This target is an AntA/AntB antirepressor domain-containing protein from *Bartonella*. The sequence used here may be a single domain of it.

Target sequence: MNTHDTNEENEQYLISEDEVEDKTGYVQMVNAHALHKRLQLQKDFDTWFNDHVEKLGLKEGVHFVFTKKEGKRKKVCTKSEIDPDDTESHHLKIYAAKEILEAEPHRNQVVILKQILRFG

The site is mostly helical. Its helices contribute Glu11, Lys37, Arg38, Arg107, Asn108, Val110, Val111, Ile112, Lys114, Gln115, Arg118 and Phe119, and its loops add Gln40 and Gly120. The surface is therefore rich in positive charge, with greasy patches around the valines, Ile112 and Phe119.

Both the structures and the binding effects described here are model predictions, and experiments might show something different.

The binder is a 71-residue minibinder, and every change below falls on its helix 1 or helix 2. Modelling did not place the starting design on the target with any certainty, so its contacts are unknown. It served as the first template.

Starting design: SIIEKIIDSFYAILEFLLDQAEEVNKALEKTKDGKKRKILQNRKRILKNEFDRNMKTLMKLWPIKRAIDAQ

Folding the sequences together gives this model.
């Protein structure tokens, strides 16, 4: 029996836009944990993310949201509602992901930025 | 080193795919015909799948390079 597991190939395994539900509908956003992983940084996610929030003046509800799982979807929530082990709990607006990438001196940075802009 | 050359080759592949995607985007801006647009959009989907596959492989190579560099 020849079984192909094509789910991974049909799902974009790179930094893809996630559909996030807020009170106004669905918004396409970038998973910040995925971005951090692709940058191959030694900093842990929380330190890295909070550093950018401070340095770039990022604001909840404007540049990023916290999310929780609700069935198969990601729904905007408050920080206190997130599961600390959830690697999909932080979502960035696309332009905020661009600003973070432009601040990161890493060989992957340019490739990731071009990916978001050209395939997004 | 050999691992560095392999990594460089993957970056070259990724840059090529990104360049091709940019050309498809430029063509889509100029194209109104629905059939031609569908062909271009399908080409972009194929390019994105190829990009994702090669990027996944590149991300697996970095831990190997770090391990070699630590020797």
């Amino acid at each position: 029996m020849n079984t192909h597991d094509t789910n991974e190939e049909n799902e974009q395994y790179l930094i893809s836009e996630d559909e996030v539900e807020d009170k106004t509908g669905y918004v396409q956003m970038v998973n910040a944990h995925a971005l951090h992983k692709r940058l191959q940084l030694q900093k842990d996610f929380d330190t890295w993310f909070n550093d950018h929030v401070e340095k770039l003046g990022l604001k909840e509800g404007v540049h990023f949201v916290f999310t929780k799982k609700e069935g198969k979807r990601k729904k905007v929530c408050t920080k206190s509602e997130i599961d600390p082990d959830d690697t999909e709990s932080h979502h960035l607006k696309i332009y905020a992901a661009k600003e973070i990438l432009e601040a990161e001196p890493h060989r992957n940075q340019v490739v990731i930025l071009k990916q978001i802009l050209r395939f997004g | 080193s050999i691992i560095e050359k392999i990594i460089d080759s993957f970056y070259a592949i990724l840059e090529f795919l990104l360049d091709q995607a940019e050309e498809v985007n430029k063509a889509l801006e100029k194209t109104k015909d629905g059939k031609k647009r569908k062909i271009l959009q399908n080409r972009k989907r194929i390019l994105k799948n190829e990009f994702d596959r090669n990027m996944k492989t590149l991300m697996k190579l970095w831990p190997i390079k770090r391990a070699i560099d630590a020797q």

## Step 1: Ala21Ile and Phe51Tyr

This step combined Ala21Ile on helix 1 with Phe51Tyr on helix 2. The pair was predicted to be deleterious, and the starting design stayed the template. Ala21Ile enlarged a small greasy side chain, while Phe51Tyr added a hydroxyl to an aromatic ring. Neither the template nor the variant had a reliable modelled pose, so no contact explains the result, and the pair alone cannot show which change was responsible.

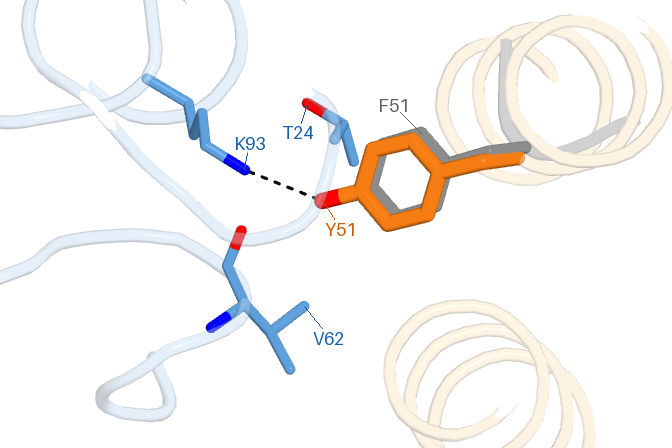
Close-up of Phe51Tyr, with the old side chain gray, the new one orange and the target's Thr24, Val62 and Lys93 blue. Here and below, any dashes link polar atoms that lie close in one sampled model; some don't hold up in repeat predictions, and the text doesn't count them.

## Step 2: Tyr11Leu

Tyr11Leu replaced an aromatic residue on helix 1 with a greasy aliphatic one. Predicted binding was reduced, and the template did not change. Leucine lacks both the ring and the hydroxyl of tyrosine, and losing either could have mattered. With no dependable pose before or after, the contacts could not say which.

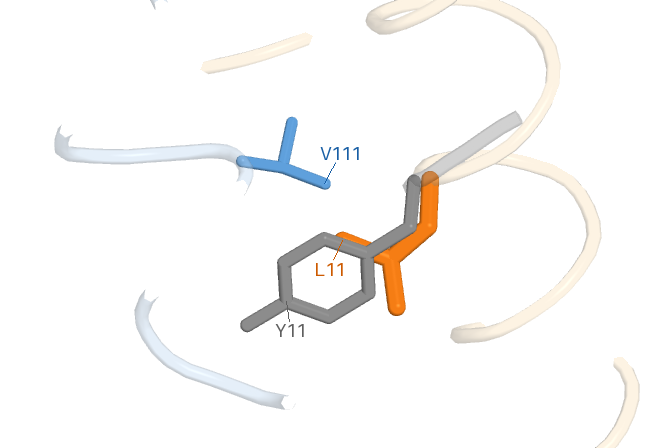
Close-up of Tyr11Leu, drawn with the target's Val111.

## Step 3: Tyr11Val

At the same binder position, Tyr11Val introduced a smaller aliphatic side chain. Predicted affinity fell again, and the starting design remained the template. Like leucine, valine is greasy but has no ring or hydroxyl, so the two results agree. The poses were still too uncertain to tie the loss to a particular target residue.

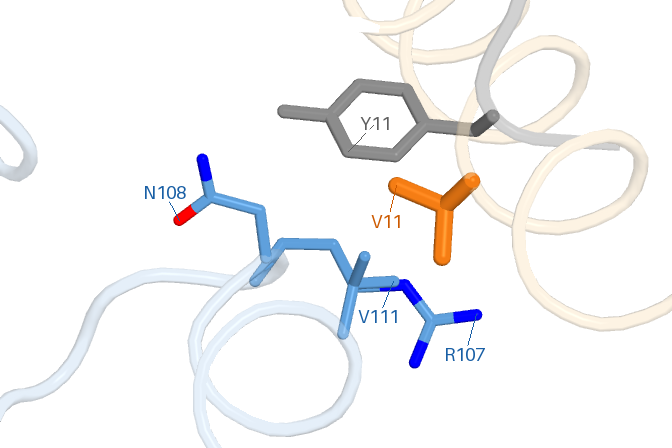
Close-up of Tyr11Val, with the target's Arg107, Asn108 and Val111 shown.

## Step 4: Phe51Tyr

Here Phe51Tyr was made on its own. It was predicted to be beneficial, and the design carrying it became the new template. The model now settled on a confident pose. In it, the Tyr51 side chain hydrogen-bonded to the backbone of target Val111 and to target Gln115, while lying against Gln115 and Phe119. The added hydroxyl probably helped, since phenylalanine has no side-chain group that can hydrogen-bond in this way. The result also suggests that Ala21Ile was the harmful partner in step 1, at least in that early background.

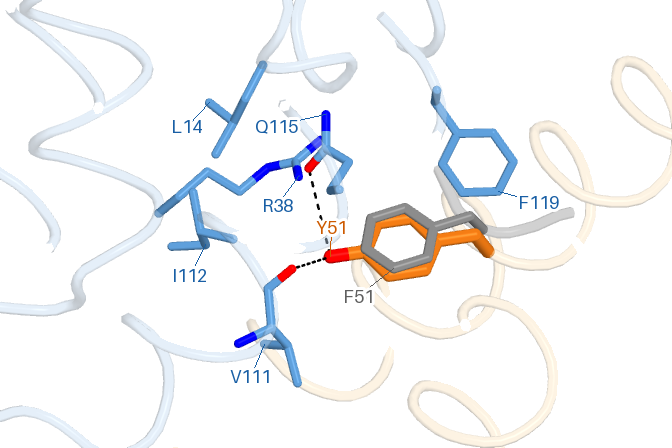
Close-up of Phe51Tyr alone, with the target's Leu14, Arg38, Val111, Ile112, Gln115 and Phe119.

## Step 5: Tyr11Lys and Met59Leu

Tyr11Lys on helix 1 was paired with Met59Leu on helix 2. Together they were predicted to be strongly deleterious, and the template was kept. In the template, binder Tyr11 nestled against target Arg107 and Val111 and hydrogen-bonded to Asn108, while Met59 covered Arg38 and Gln40. The variant had no trustworthy pose. Lysine would bring positive charge close to Arg107, a likely source of repulsion, but the share of the loss due to Met59Leu is unknown.

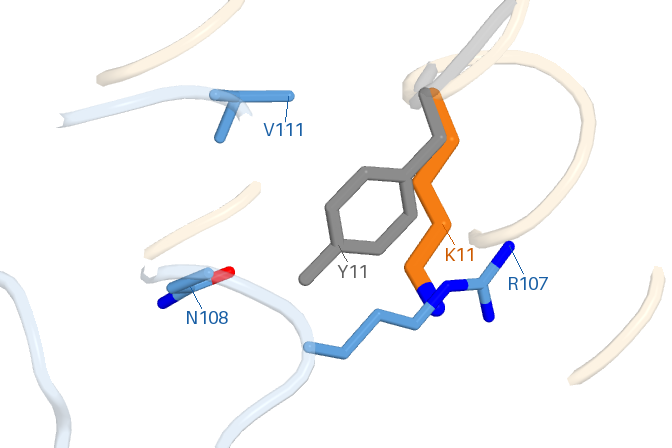
Close-up of Tyr11Lys, with the target's Arg107, Asn108 and Val111.

## Step 6: Lys44Val

Lys44Val swapped a long charged side chain on helix 2 for a short greasy one. Predicted binding was greatly reduced, so the change was not carried forward. Lys44 had been lying along target Phe119, and the variant gave no reliable pose. Valine is greasy enough to suit a phenylalanine, so lost reach is a more likely explanation than lost greasiness.

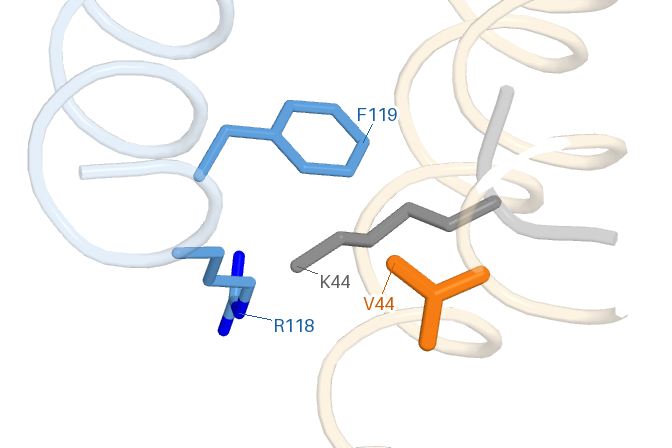
Close-up of Lys44Val beside the target's Arg118 and Phe119.

## Step 7: Ala21His and Leu58Ile

Ala21His on helix 1 and Leu58Ile on helix 2 were made together. Predicted affinity fell steeply, and the template stood. Binder Ala21 had touched target Phe119, whereas Leu58 had only a marginal contact with Asn108. The variant's pose was not dependable. Histidine is larger and more polar than alanine, which may have suited this spot poorly, but the pair was never separated.

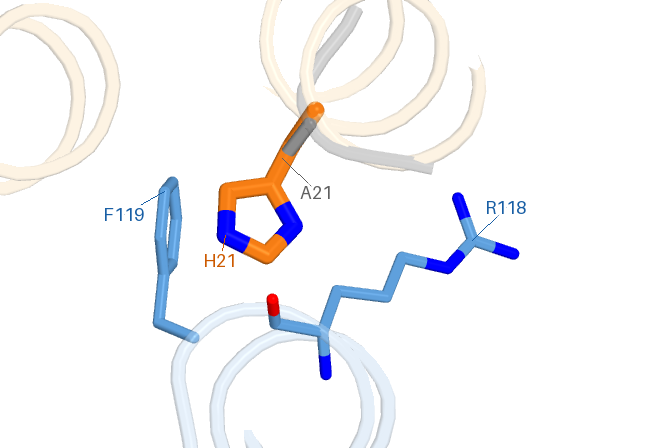
Close-up of Ala21His, showing the target's Arg118 and Phe119.

## Step 8: Asp19Glu and Met55His

This step joined Asp19Glu on helix 1 to Met55His on helix 2. The combination was predicted to be strongly deleterious, leaving the template as it was. Binder Asp19 had formed a salt bridge with target Arg118, and Met55 had rested on Arg38. Glutamate keeps the negative charge, so charge loss at position 19 cannot be the reason. Its extra length or the more polar histidine might be, though no confident pose was available to decide between them.

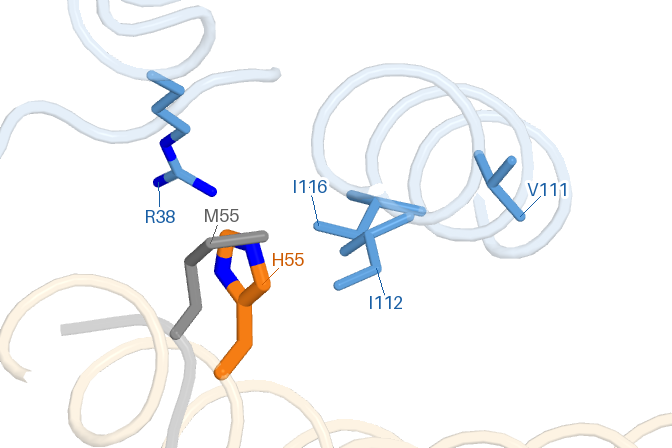
Close-up of Met55His, with the target's Arg38, Val111, Ile112 and Ile116.

## Step 9: Tyr11Ile

Tyr11Ile tested another aliphatic side chain at this helix 1 position, this time alone. Predicted binding was greatly reduced, and the template was retained. Tyr11 had been in contact with target Arg107 and Val111 and hydrogen-bonded to Asn108. Isoleucine can offer greasy contact but no side-chain hydrogen bond, which probably contributed to the loss. The variant's own pose was unreliable.

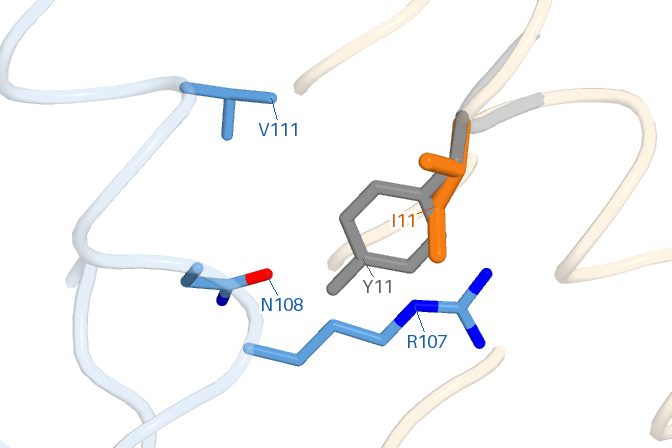
Close-up of Tyr11Ile, with the target's Arg107, Asn108 and Val111 drawn.

## Step 10: Glu15His and Asp19His

Two acidic residues on helix 1 were replaced together, through Glu15His and Asp19His. The double change was predicted to be strongly deleterious, and neither half was kept. In the template, binder Glu15 formed a salt bridge with target Lys114, and Asp19 formed one with Arg118. Histidine carries no negative charge to answer either partner, which likely explains much of the loss. The two positions cannot be ranked from this result.

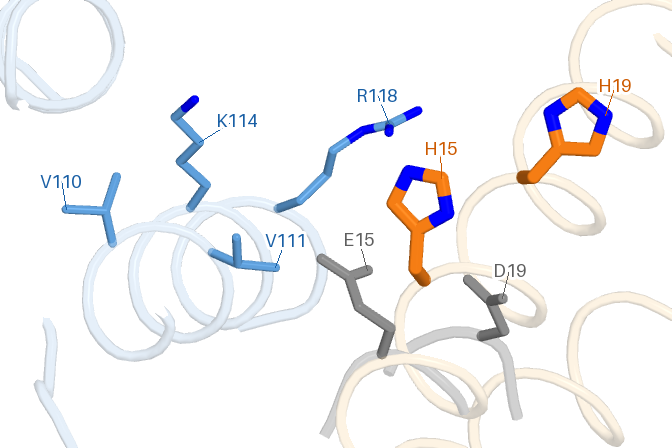
Close-up of Glu15His and Asp19His, with the target's Val110, Val111, Lys114 and Arg118.

## Step 11: Leu18Glu and Lys56Met

Leu18Glu on helix 1 was combined with Lys56Met on helix 2. Predicted affinity dropped sharply, and the template did not move. Binder Leu18 had been surrounded by target Val111, Lys114, Gln115 and Phe119, with its backbone hydrogen-bonded to Arg118. Lys56 had formed a salt bridge with target Glu8 and lain over Gln12. Placing a charge in Leu18's partly greasy setting may have been costly, but Lys56Met also removed a charged partner, so the blame stays shared.

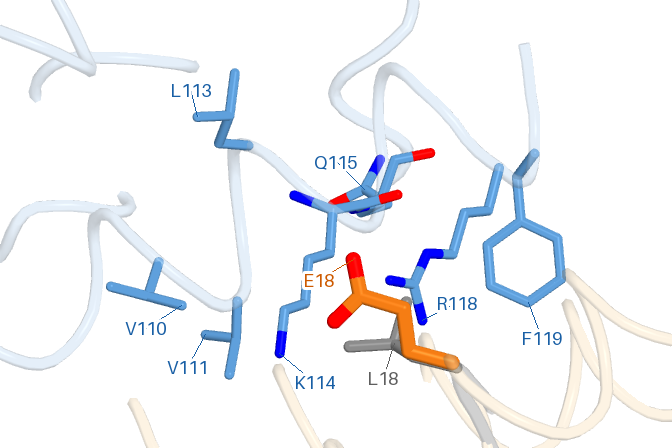
Close-up of Leu18Glu among the target's Val110, Val111, Leu113, Lys114, Gln115, Arg118 and Phe119.

## Step 12: Trp62Asn and Arg66Thr

Trp62Asn and Arg66Thr both fell near the end of helix 2. The pair was predicted to be strongly beneficial and became part of the new template. Trp62 had leaned on target Gln40 and Arg107, and Arg66 had hydrogen-bonded to Gln40. Afterwards Asn62 held the hydrogen bond to Gln40, while Thr66 had no steady contact with the target. Elsewhere, binder Leu14 gained contact with Val111, Met55 with Ile112 and Met59 with Lys37, while Tyr11 lost its contact with Val111. These modest shifts do not fully explain so large a gain, and the two changes were not tested apart.

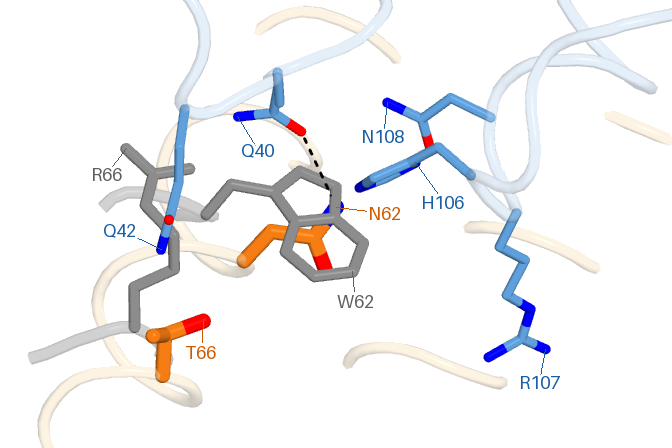
Close-up of Trp62Asn and Arg66Thr, with the target's Gln40, Gln42, His106, Arg107 and Asn108.

## Step 13: Glu15Tyr and Met55Asn

Glu15Tyr on helix 1 came with Met55Asn on helix 2. They were predicted to be strongly deleterious together, so the step 12 design remained the template. Binder Glu15 had its salt bridge with target Lys114, and Met55 touched Asn108 and Ile112. Tyrosine gives up the negative charge, and asparagine is more polar than methionine. Either loss could have weakened the interface, and the variant's uncertain pose did not separate them.

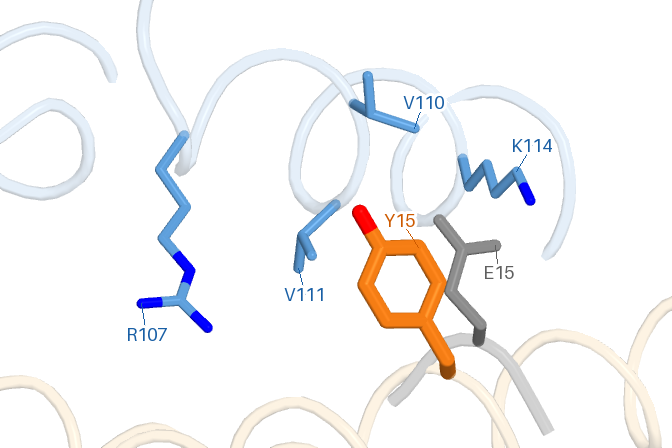
Close-up of Glu15Tyr, with the target's Arg107, Val110, Val111 and Lys114.

## Step 14: Asp19Asn and Glu22Gly

Asp19Asn and Glu22Gly removed two negative charges from helix 1. Predicted binding was reduced, and the template was left unchanged. Both acids had formed salt bridges with target Arg118. A confident pose survived, in which Asn19 kept a hydrogen bond to Arg118 and Gly22 had only a glancing contact with it. The lost charge pairing is a likely reason for the decline, though its division between the two positions is unknown.

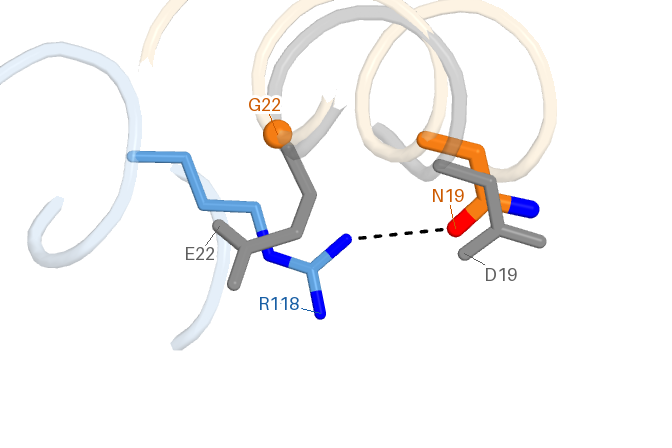
Close-up of Asp19Asn and Glu22Gly around the target's Arg118.

## Step 15: Glu22Asp and Met59Glu

Glu22Asp on helix 1 was tried with Met59Glu on helix 2. Predicted affinity fell heavily, and neither change was adopted. Binder Glu22 had paired with target Arg118. Met59 had covered Lys37, Arg38 and Gln40, with its backbone hydrogen-bonded to Gln40. Charge alone does not account for the result, because aspartate stays negative and Glu59 would sit near two basic residues. With no dependable pose for the variant, the cause remains open.

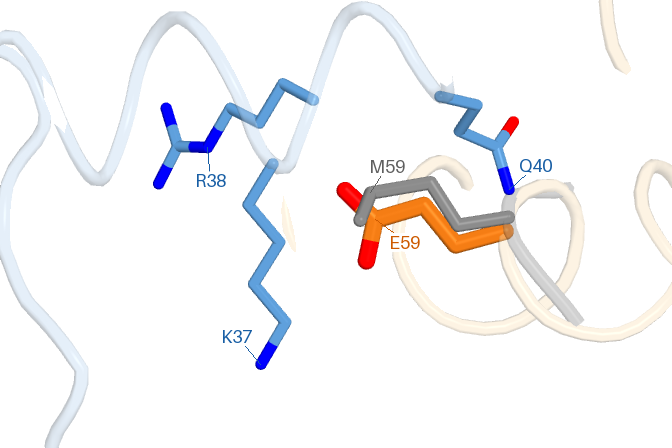
Close-up of Met59Glu, with the target's Lys37, Arg38 and Gln40.

## Step 16: Lys48Tyr

Lys48Tyr put an aromatic ring in place of a flexible charged chain on helix 2. It was predicted to be strongly deleterious, and lysine stayed in the template. Lys48 had lain against target Phe119. An aromatic residue might have been expected to suit that neighbor, so the old contact does not explain the loss, and the variant gave no reliable pose to examine.

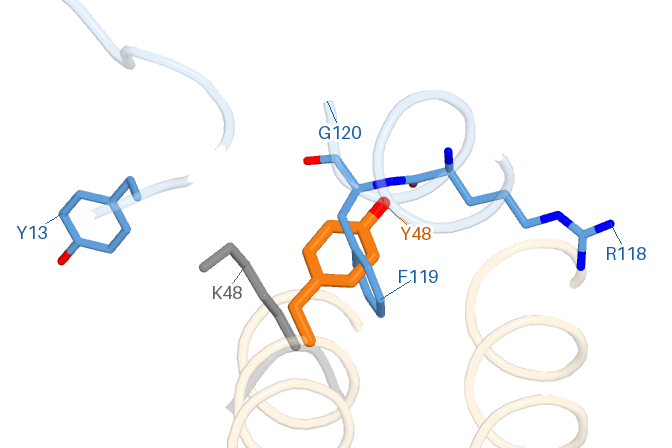
Close-up of Lys48Tyr, with the target's Tyr13, Arg118, Phe119 and Gly120.

## Step 17: Glu15Thr and Lys48Glu

Glu15Thr on helix 1 was paired with Lys48Glu on helix 2. Predicted binding was greatly reduced, and the template held. Threonine cannot replace the salt bridge between binder Glu15 and target Lys114, a probable part of the loss. Lys48Glu reversed the charge of a residue that had rested on Phe119, but its separate effect is unknown. Again, the variant could not be placed with confidence.

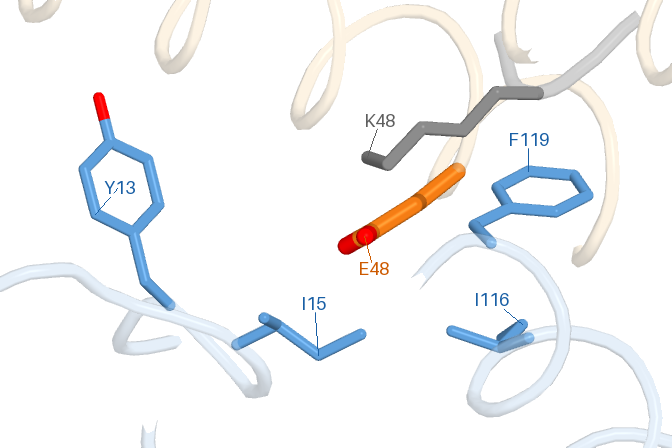
Close-up of Lys48Glu, with the target's Tyr13, Ile15, Ile116 and Phe119.

## Step 18: Ala21Ile and Pro63Asn

Ala21Ile on helix 1 was made alongside Pro63Asn on helix 2. The pair was predicted to be beneficial, and both changes entered the new template. Ala21 had touched target Phe119, and the larger Ile21 reached both Arg118 and Phe119. Pro63 had been at the edge of Gln40, whereas Asn63 hydrogen-bonded to it. Binder Glu15 also gained contact along Lys114, and the Lys44 side chain hydrogen-bonded to the backbones of Arg118 and Gly120. Against this, Leu18 and Leu47 lost contact with Phe119, and Glu22 lost its salt bridge with Arg118. The added greasy surface and new polar contact may both have helped, but their shares are unresolved.

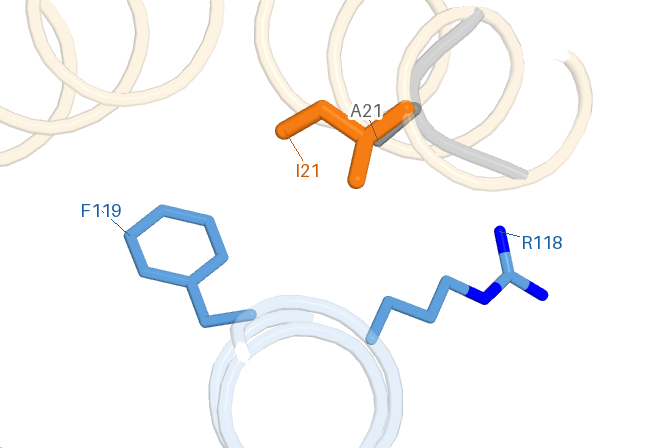
Close-up of Ala21Ile, with the target's Arg118 and Phe119.

## Step 19: Lys48Tyr

Lys48Tyr was tried again, now in the step 18 background. It was once more predicted to be strongly deleterious, and the template was unchanged. Lys48 now hydrogen-bonded through its side chain to the backbone of target Phe119 as well as lying against that residue. The variant had no trustworthy pose. Losing the flexible, charged lysine is the likeliest common thread between the two attempts.

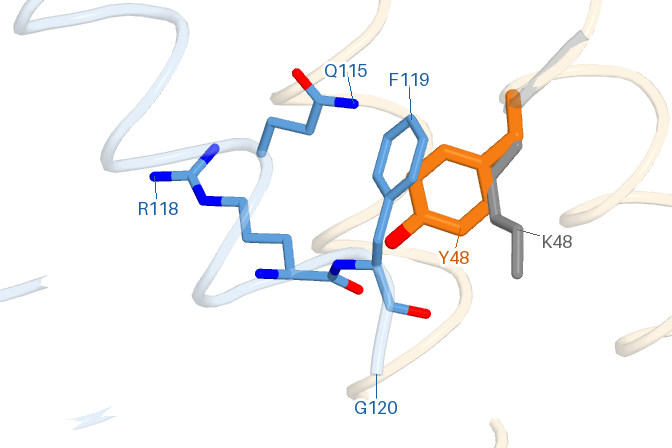
Close-up of Lys48Tyr, with the target's Gln115, Arg118, Phe119 and Gly120.

## The resulting design

The best design overall was the step 18 template, which carried Ala21Ile, Phe51Tyr, Trp62Asn, Pro63Asn and Arg66Thr. Its predicted binding was far better than that of the starting design, and its modelled interface was confident.

Final design: SIIEKIIDSFYAILEFLLDQIEEVNKALEKTKDGKKRKILQNRKRILKNEYDRNMKTLMKLNNIKTAIDAQ

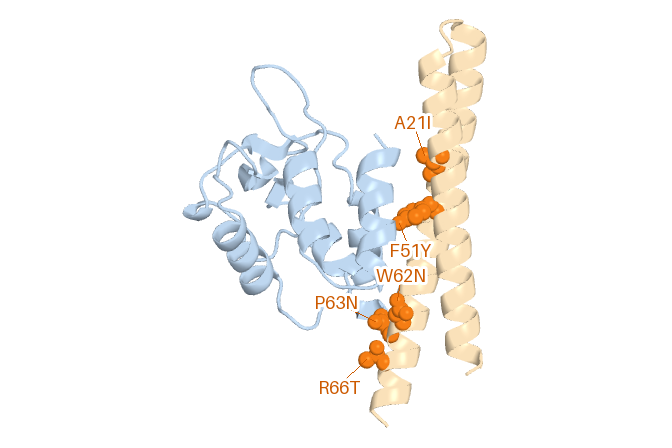
The whole final complex, with the target pale blue, the binder pale orange and the side chains that differ from the start as orange spheres.

## What this target wants from a binder

The predictions favor an acidic face on helix 1 against the target's basic residues. In the final model, binder Asp8, Glu15 and Asp19 paired with Arg107, Lys114 and Arg118. Every replacement tried at 15 and 19 lowered predicted binding, though always alongside another change. Glu22 is less certain, because its salt bridge was absent from the best design.

Position 11 favors tyrosine: leucine, valine and isoleucine each failed alone. Position 51 also favors tyrosine, whose gain over phenylalanine was seen in isolation. Lysine is favored at 44 and 48, where Val44 and, twice, Tyr48 were costly by themselves.

Greasy side chains appear to suit positions 14, 18, 55 and 59, facing Val111, Ile112 and the carbon-rich parts of nearby polar residues. The evidence from changes at 18, 55 and 59 is shared with partner changes, and position 14 was never varied. Isoleucine at 21 seems to depend on background, since it accompanied a loss early and a gain later. Near Gln40, asparagines at 62 and 63 look favorable, but only as parts of pairs.

What the predictions advise against is aliphatic residues at 11, loss of lysine at 44 or 48, and, more tentatively, loss of acidic charge at 15 and 19 or added polarity at 18 and 55.